# A minibinder against a SUKH-3 immunity protein, substitution by substitution

## The site and the starting design

Q: What stands out on this target?

A: An arginine on one of its strands, which offers a binder both a positive charge and a long side chain to lie against. The target is a SUKH-3 immunity protein from an unclassified Streptomyces, part of a bacterial toxin-antitoxin system.

Target sequence: MNLAEQCATIDQLWASPFPDDHGRSAAGWGGPGYAVAELTRRHGPREEAEDRAEADRAALSALLTQGWGPPYRFSLWSVHTRALEQGAVVPEPWGWLSACAQELHSWCVGERWVALAVAHQGDDQPYQLLAVVTDVAPP

Starting binder sequence: KKLIVTYEIEDEDGNEEYRSFIIDEEDFDIDEDEEFTLDDLDEDSPAYKRLMHEVQFLKGVEDEEEAEGLIRRLEYKKI

This is the structural model for those sequences.
């Protein structure tokens, strides 16, 4: 998916109502208050695939910055630790994302958040660039 | 009500790097229009503890005093 297609996917995700239930959506998957789409997928050696996925995020983030200004960079590194220590459930999509991504490039666009995450869901899985649209502020 | 707190640290190459987190306004007892520094945070406050935790994880340090010393600037914005 090229940058123009990535932007179109984000625009469609942003303009769409969120699903009533967790599961697959028209653009990817979602649930109450959020929707997620895969923008890119990088296979190959772990370090190389991660570097390419981060480059994908940097390129899209730079393009979105032209229209929305610079993103807020939120860390997901501490979310699991805080939730575990408190015995609390992290609201979706942030609970799921914190298990597979470390950082967000995020914008507040109108009444919604748009975030870009580099996700890695397992040692033998590809690296993904994900777009997230939600009305739930990052934790 | 919530706030975005943005802090400045140095990356591995010595360049300025900005990171953010969101906290409840009630945990961050300041005037929303007032300029803000690290010295304005009570070390026992939830906001200070959250900030130290974020920096400790980001930089891989266990010592709060070391984490505090890495922060160059703080900003906030109401959302």
């Amino acid at each position: 998916m090229n940058l123009a297609e990535q932007c179109a996917t984000i625009d469609q995700l942003w303009a769409s109502p969120f699903p009533d239930d967790h599961g697959r959506s028209a653009a990817g998957w979602g649930g109450p208050g959020y929707a997620v789409a895969e923008l890119t997928r990088r296979h190959g050696p772990r370090e190389e695939a991660e570097d390419r996925a981060e480059a994908d995020r940097a390129a899209l983030s730079a393009l979105l910055t032209q229209g929305w200004g610079p993103p807020y960079r939120f860390s997901l590194w501490s979310v699991h630790t805080r939730a575990l220590e408190q015995g609390a459930v992290v609201p979706e999509p942030w609970g799921w994302l914190s298990a597979c991504a470390q950082e967000l490039h995020s914008w507040c666009v109108g009444e919604r958040w748009v975030a870009l995450a580099v996700a890695h869901q397992g040692d033998d899985q590809p690296y993904q660039l994900l777009a997230v649209v939600t009305d739930v502020a990052p934790p | 009500k919530k706030l975005i707190v943005t802090y400045e640290i140095e990356d591995e190459d010595g360049n300025e790097e900005y990171r953010s987190f969101i906290i409840d306004e009630e945990d961050f007892d300041i005037d929303e229009d007032e300029e803000f520094t690290l010295d304005d945070l009570d070390e026992d406050s939830p906001a200070y503890k959250r900030l130290m935790h974020e920096v400790q994880f980001l930089k891989g340090v266990e010592d709060e005093e070391e984490a505090e010393g890495l922060i160059r600037r703080l900003e906030y914005k109401k959302i």

Q: How does the starting binder meet it?

A: That arginine is the target's R73. The binder's R19, on strand 2, lies against it despite the like charge and forms a salt bridge with the target's E103. Next along, S20 pairs backbone to backbone with R73 and touches Y72 and F74. The binder's I4, I22 and I79 all reach the target's W113. From helix 1, R50, H53 and E54 meet the target's helical S78, T81 and R82, while F57 and L58 cover its W77.

Q: Where do the verdicts come from?

A: Structures and outcomes alike are computed by a prediction model, not measured in an assay. Each round alters the baseline, and a variant replaces it only when predicted to bind better.

## R19→A

Q: Is the R19→A variant going to bind the target worse?

A: Yes, worse, by prediction, so the baseline stays. R19 lies along the target's R73 and forms a salt bridge with E103; A19 merely grazes R73. A small, uncharged side chain probably offers too little here. L58, on helix 1, also loses its contact with W77.

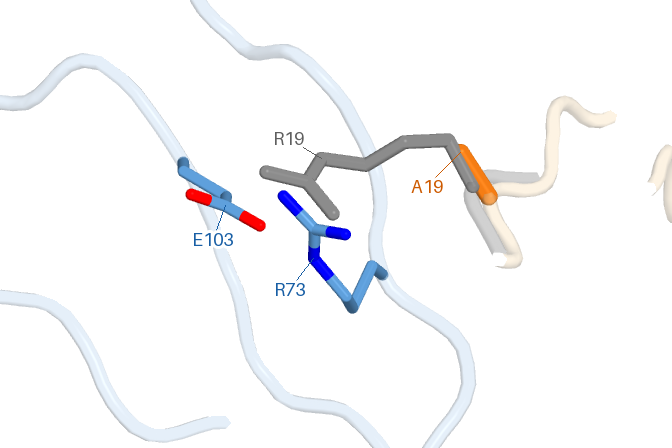
R19→A beside the target's R73 and E103, with the old side chain in gray, the new one in orange and the target's residues in blue. Here and below, any dashes link polar atoms that lie close in one sampled model; a bond that most other predictions lack is treated as absent in the text.

## S20→W

Q: In terms of predicted binding, is the S20→W variant an improvement or a regression over the baseline?

A: A regression, and a large one; the baseline is kept. S20 sits on strand 2, touching the target's Y72 and F74 while its backbone pairs with R73. The model cannot place W20 with confidence, so its contacts can't be read. The likely trouble is size: tryptophan is far bulkier than serine.

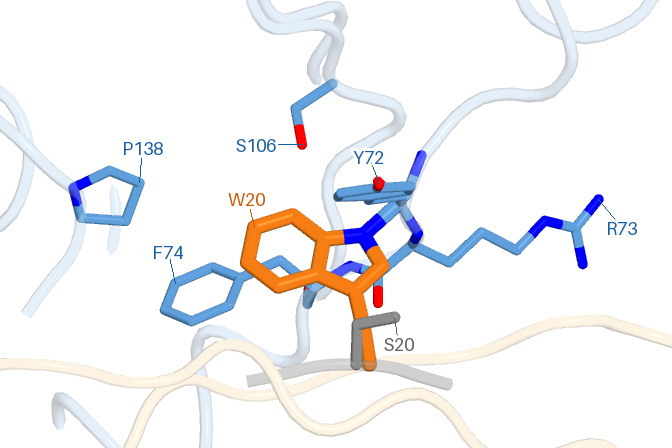
S20→W with the target's Y72, R73, F74, S106 and P138.

## R19→K / H53→Y

Q: We are deciding which designs to keep, so should the R19→K / H53→Y variant bind the target worse than the baseline?

A: Yes, it is predicted to bind worse, and the baseline carries on. K19 keeps the positive charge and the salt bridge with the target's E103, but no longer lies against R73. On helix 1, Y53 holds H53's contacts with T81 and R82 and adds S78. The shorter reach over R73 may matter, but the two substitutions came together and neither can be blamed alone.

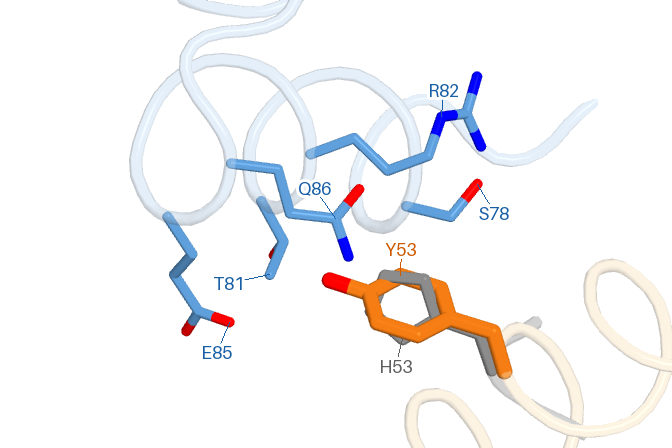
H53→Y with the target's S78, T81, R82, E85 and Q86.

## R19→D / R50→Y

Q: How does the R19→D / R50→Y variant bind the target compared with the baseline?

A: More weakly, by prediction, so it is set aside. D19 finds new partners, with hydrogen bonds to the target's S75 backbone and to S78, but its negative charge cannot replace R19's salt bridge with E103. On helix 1, Y50 gives up R50's contact with R82 for a hydrogen bond to Q86. Either change could carry the cost.

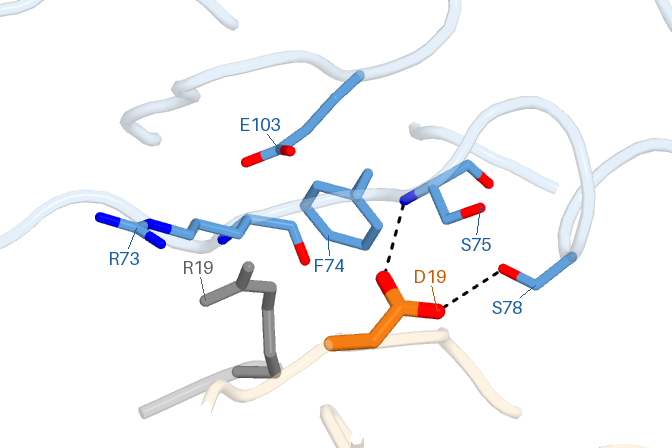
R19→D with the target's R73, F74, S75, S78 and E103.

## R19→W

Q: Is the R19→W variant better, worse, or the same as the baseline for binding the target?

A: Better, by prediction, and it becomes the new baseline. W19 gives up the salt bridge but lies against four target residues: R73, F74, S75 and E103. A broad aromatic surface probably suits this stretch better than a charge does. L58 loses its contact with W77 here too, so that loss alone doesn't predict a poor result.

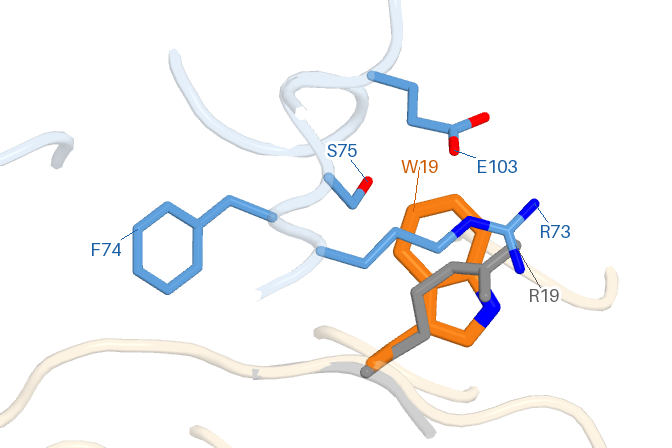
R19→W with the target's R73, F74, S75 and E103.

## F21→Y / R50→L

Q: Is the F21→Y / R50→L variant going to bind the target worse?

A: Yes, far worse, according to the model; W19 remains in the baseline without these additions. F21, on strand 2, only brushes the target's F74, and Y21 does the same. L50 still rests on R82 but loses R50's hydrogen bond to the backbone of P139, as an uncharged, nonpolar side chain must. E54's salt bridge with R82 goes as well. The contacts point towards position 50, though the pairing leaves that unproven.

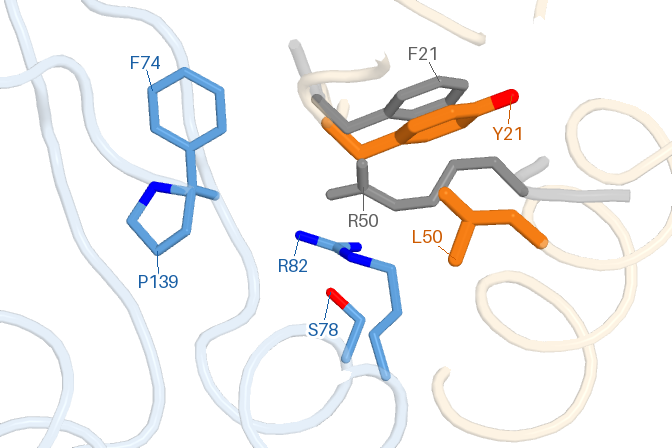
R50→L and F21→Y with the target's F74, S78, R82 and P139.

## E54→W

Q: In terms of predicted binding, is the E54→W variant an improvement or a regression over the baseline?

A: A regression, again a large one, and the baseline stands. From helix 1, E54 hydrogen-bonds to the target's S78 and forms a salt bridge with R82. W54 lies on W77 instead, and its neighbors H53 and F57 lose contacts with the target's helix. Tryptophan carries no charge to answer R82, which probably contributes.

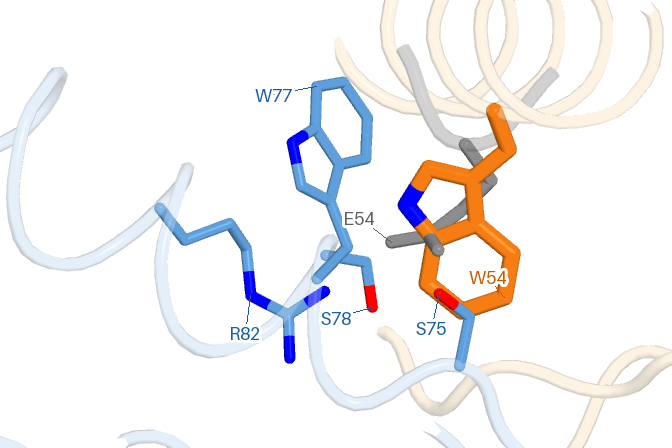
E54→W with the target's S75, W77, S78 and R82.

## E54→G / K77→Y

Q: May I ask whether the E54→G / K77→Y variant should bind the target worse than the baseline?

A: Yes, much worse than the reference, by prediction, so nothing changes. Glycine has no side chain with which to replace E54's links to the target's S78 and R82. K77, on strand 3, only grazes Y72. The model places neither new residue confidently, and with both altered at once the share of each is unknown.

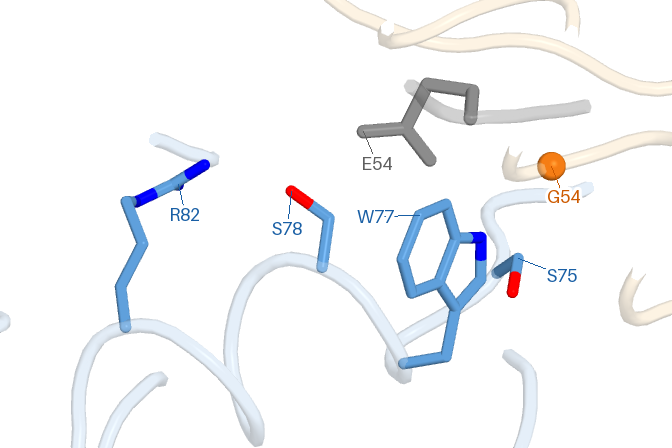
E54→G with the target's S75, W77, S78 and R82.

## I22→V

Q: How does the I22→V variant bind the target compared with the baseline?

A: About as well, by prediction; with no gain, the baseline keeps I22. This strand 2 residue lies against the target's F74, W113 and A137. V22 holds the first two and drops A137. Valine is only slightly smaller and just as greasy, which probably explains the near tie.

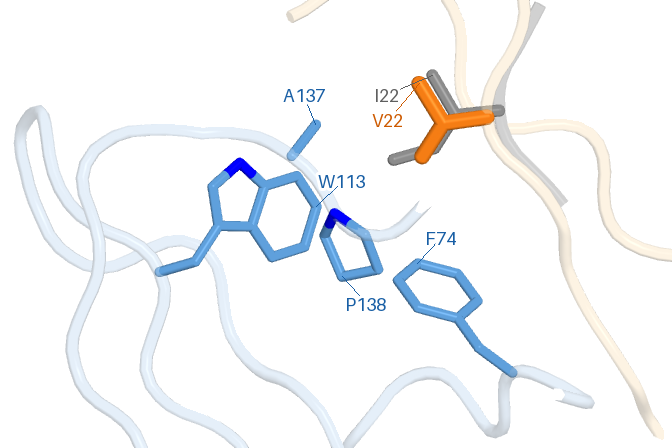
I22→V with the target's F74, W113, A137 and P138.

## W19→E

Q: Is the W19→E variant better, worse, or the same as the baseline for binding the target?

A: Worse, by a large predicted margin, so W19 stays. The tryptophan covers the target's R73, F74, S75 and E103, whereas E19 has no reliable placement. Glutamate lacks the aromatic surface and brings a negative charge towards E103, a probable handicap even with R73 nearby.

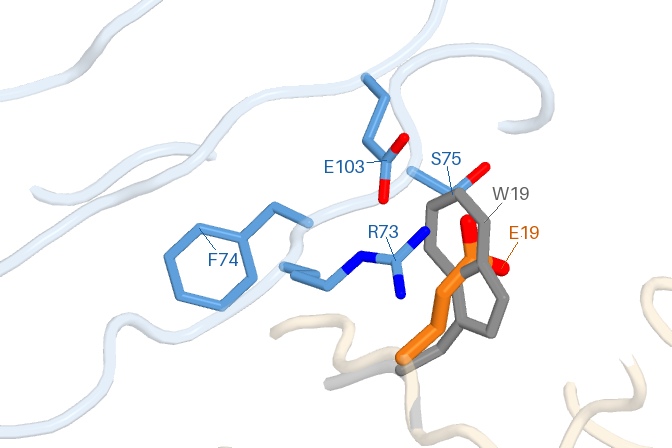
W19→E with the target's R73, F74, S75 and E103.

## W19→L

Q: Is the W19→L variant going to bind the target worse?

A: Yes, worse, the model predicts, and W19 is retained. L19 makes only slight contact with the target's R73 and none of note with F74, S75 or E103. Leucine is greasy but much smaller than tryptophan, so breadth seems to count here as well as greasiness.

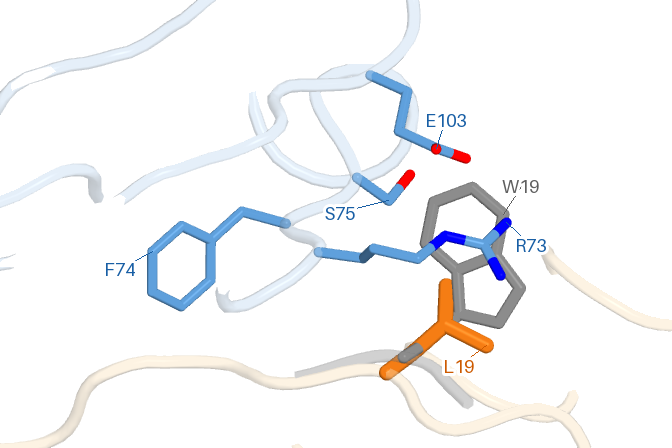
W19→L with the target's R73, F74, S75 and E103.

## F21→L / E54→T

Q: In terms of predicted binding, is the F21→L / E54→T variant an improvement or a regression over the baseline?

A: A regression, and a large one; the baseline is unchanged. L21 brushes the target's F74 much as F21 does. T54 skims S75 and S78 and, being uncharged, cannot keep the salt bridge with R82. Elsewhere, E17 loses its salt bridge with R73. Position 54 shows the clearer loss, but the test doesn't separate the two.

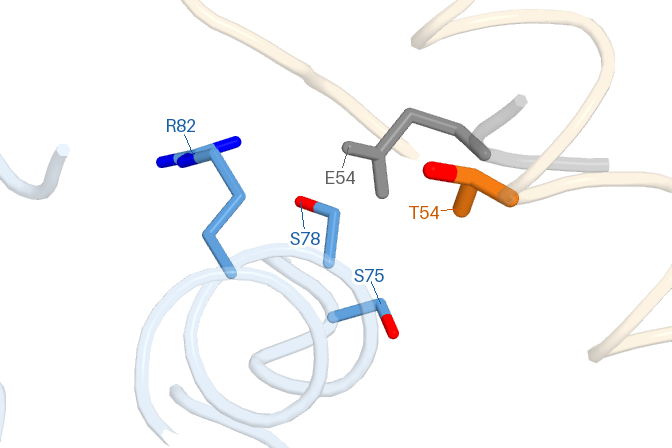
E54→T with the target's S75, S78 and R82.

## R50→W

Q: Which designs should we keep: is the R50→W variant expected to bind the target worse than the baseline?

A: Yes, far worse than the reference, so R50 stays. W50 rests on the target's S78 and R82 but lacks R50's hydrogen bond to the P139 backbone. E54 swaps its salt bridge with R82 for a hydrogen bond to S75, and I22 loses W113. Bulk at this helix 1 position probably disturbs its surroundings.

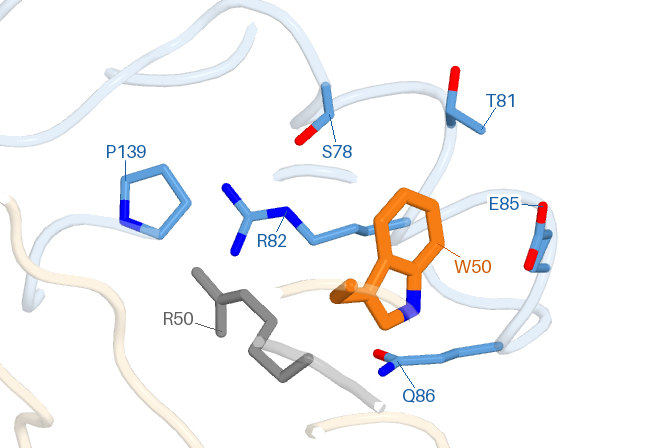
R50→W with the target's S78, T81, R82, E85, Q86 and P139.

## E17→D / F57→K

Q: How does the E17→D / F57→K variant bind the target compared with the baseline?

A: Just about as the reference does, by prediction, so it isn't carried forward. On strand 2, D17 keeps E17's salt bridge with the target's R73, as its matching charge allows. On helix 1, K57 gives up W77 and S78, holds T81 and forms a salt bridge with E85. E54 loses its salt bridge with R82, yet the overall prediction holds level.

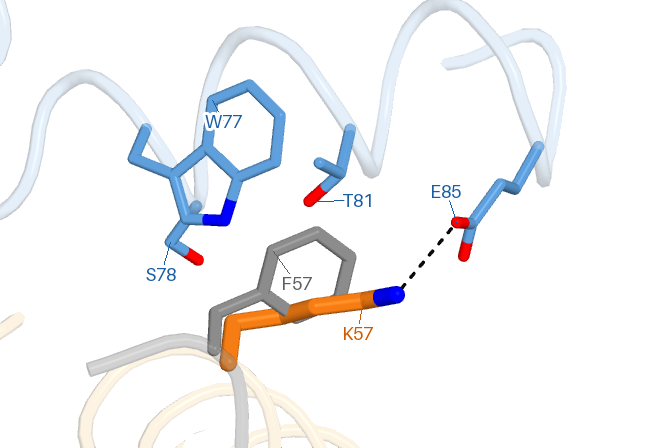
F57→K with the target's W77, S78, T81 and E85.

## S20→I / F21→K

Q: Is the S20→I / F21→K variant better, worse, or the same as the baseline for binding the target?

A: Worse, and by a wide predicted margin; S20 and F21 stay. Neither I20 nor K21 settles into a dependable position, so the contacts say little. Isoleucine is larger than serine and cannot hydrogen-bond through its side chain, a possible drawback, but F21→K may be as much to blame.

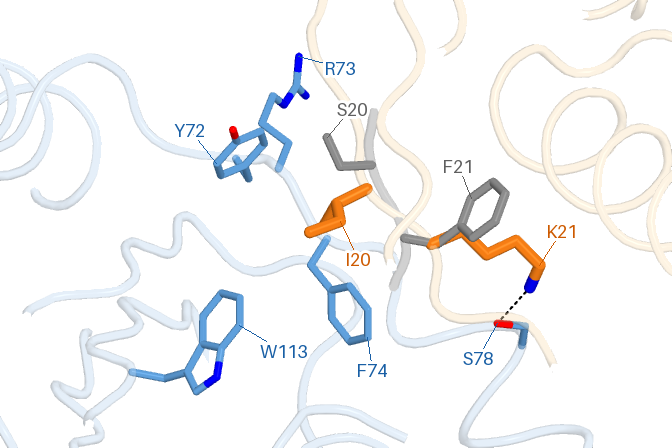
S20→I and F21→K with the target's Y72, R73, F74, S78 and W113.

## S20→N / I79→Q

Q: Is the S20→N / I79→Q variant going to bind the target worse?

A: No, better, by prediction, and it becomes the baseline. N20 keeps the backbone pairing with the target's R73, touches Y72, R73 and F74, and adds a side-chain hydrogen bond to R73's backbone. Y18's backbone now bonds to R73 too. In the loop at the binder's end, Q79 still rests on W113. A modest polar side chain probably suits position 20, though the gain belongs to the pair.

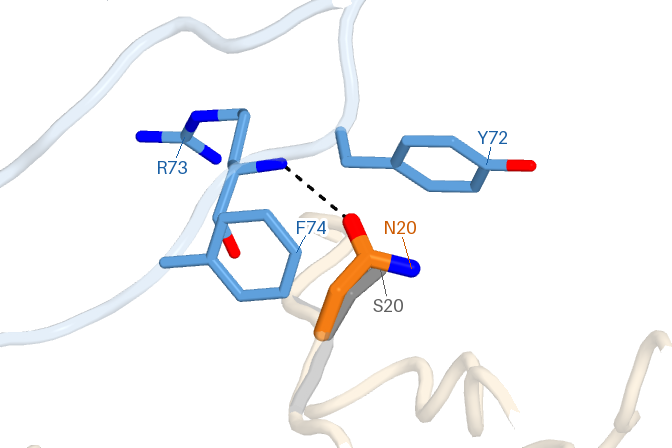
S20→N with the target's Y72, R73 and F74.

## Y7→F / K59→L

Q: In terms of predicted binding, is the Y7→F / K59→L variant an improvement or a regression over the baseline?

A: A regression, and a large one, so the baseline holds. Neither Y7, on strand 1, nor K59, on helix 1, has a steady contact with the target, and neither replacement is placed confidently. The contacts don't explain this result.

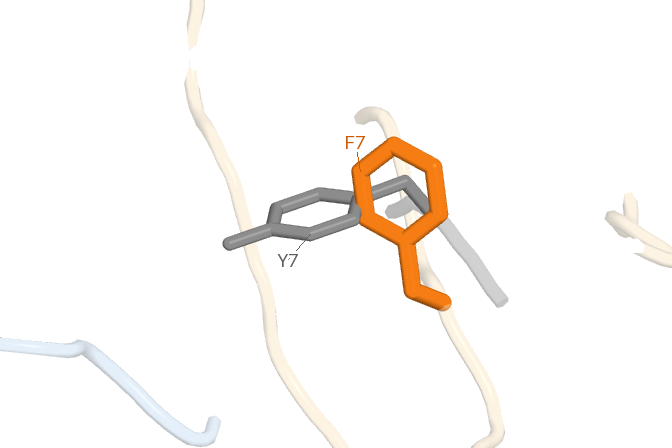
Y7→F laid onto the earlier design's pose, with no target residue close enough to be drawn.

## H53→F

Q: Should the H53→F variant bind the target worse than the baseline?

A: Yes, far worse, by prediction, and H53 stays. In this baseline H53 only skims the target's E85, while F53 lies against S78, T81 and R82. More contact comes with a much poorer prediction, and the contacts don't say why.

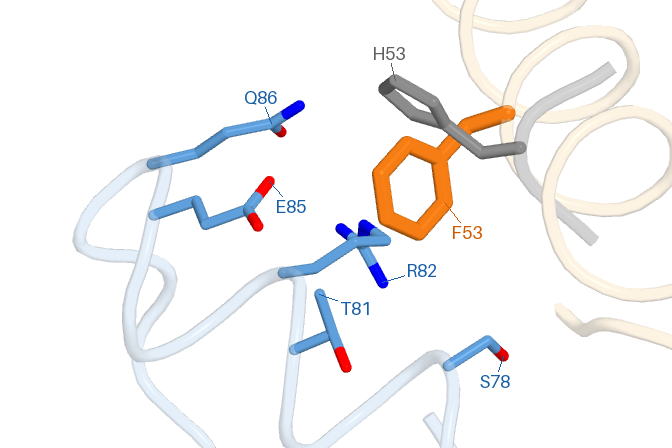
H53→F with the target's S78, T81, R82, E85 and Q86.

## The final design

Q: Which design is best overall?

A: The one carrying R19→W / S20→N / I79→Q, predicted to bind far better than the start, with a confidently modelled interface.

Final binder sequence: KKLIVTYEIEDEDGNEEYWNFIIDEEDFDIDEDEEFTLDDLDEDSPAYKRLMHEVQFLKGVEDEEEAEGLIRRLEYKKQ

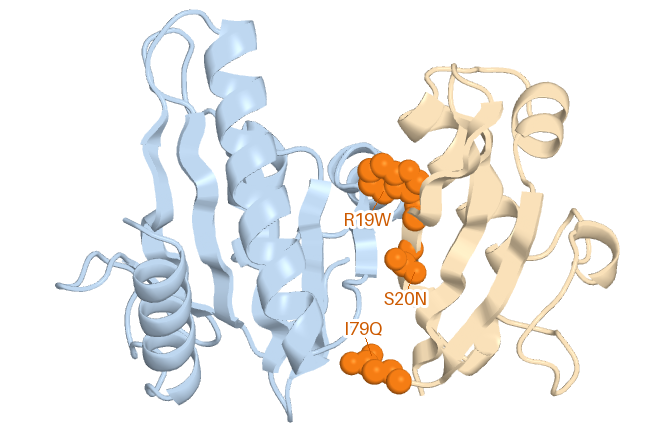
The whole final complex, with the target in pale blue, the binder in pale orange and the side chains that differ from the start as orange spheres.

## What this target wants from a binder

Q: Which positions carry the interface, and what does each need?

A: The predictions favor a broad aromatic at position 19, over the target's R73, F74, S75 and E103; alanine, leucine and glutamate all fare worse there when tested alone. Position 20 favors a small or modest polar side chain beside R73. Tryptophan alone fails there, while the evidence for asparagine and against isoleucine comes from pairs. Position 22 accepts isoleucine or valine against F74 and W113.

On helix 1, the predictions favor keeping R50 and E54 near S78 and R82. Tryptophan alone is strongly disfavored at either, and the paired changes agree without proving it. E54's salt bridge with R82 isn't decisive by itself, since the E17→D / F57→K pair loses it and stays level. That pair also suggests position 57 can take a lysine facing E85.

Q: What is best avoided?

A: The predictions disfavor an acid at position 19, bulk at position 20 and added aromatics at positions 50 and 54. Phenylalanine at 53 is strongly disfavored too, despite its extra contacts, so contact alone is a poor guide. Changes at F21, or at Y7 and K59 away from the target, call for caution: every variant including them is predicted far worse, but none was tested alone.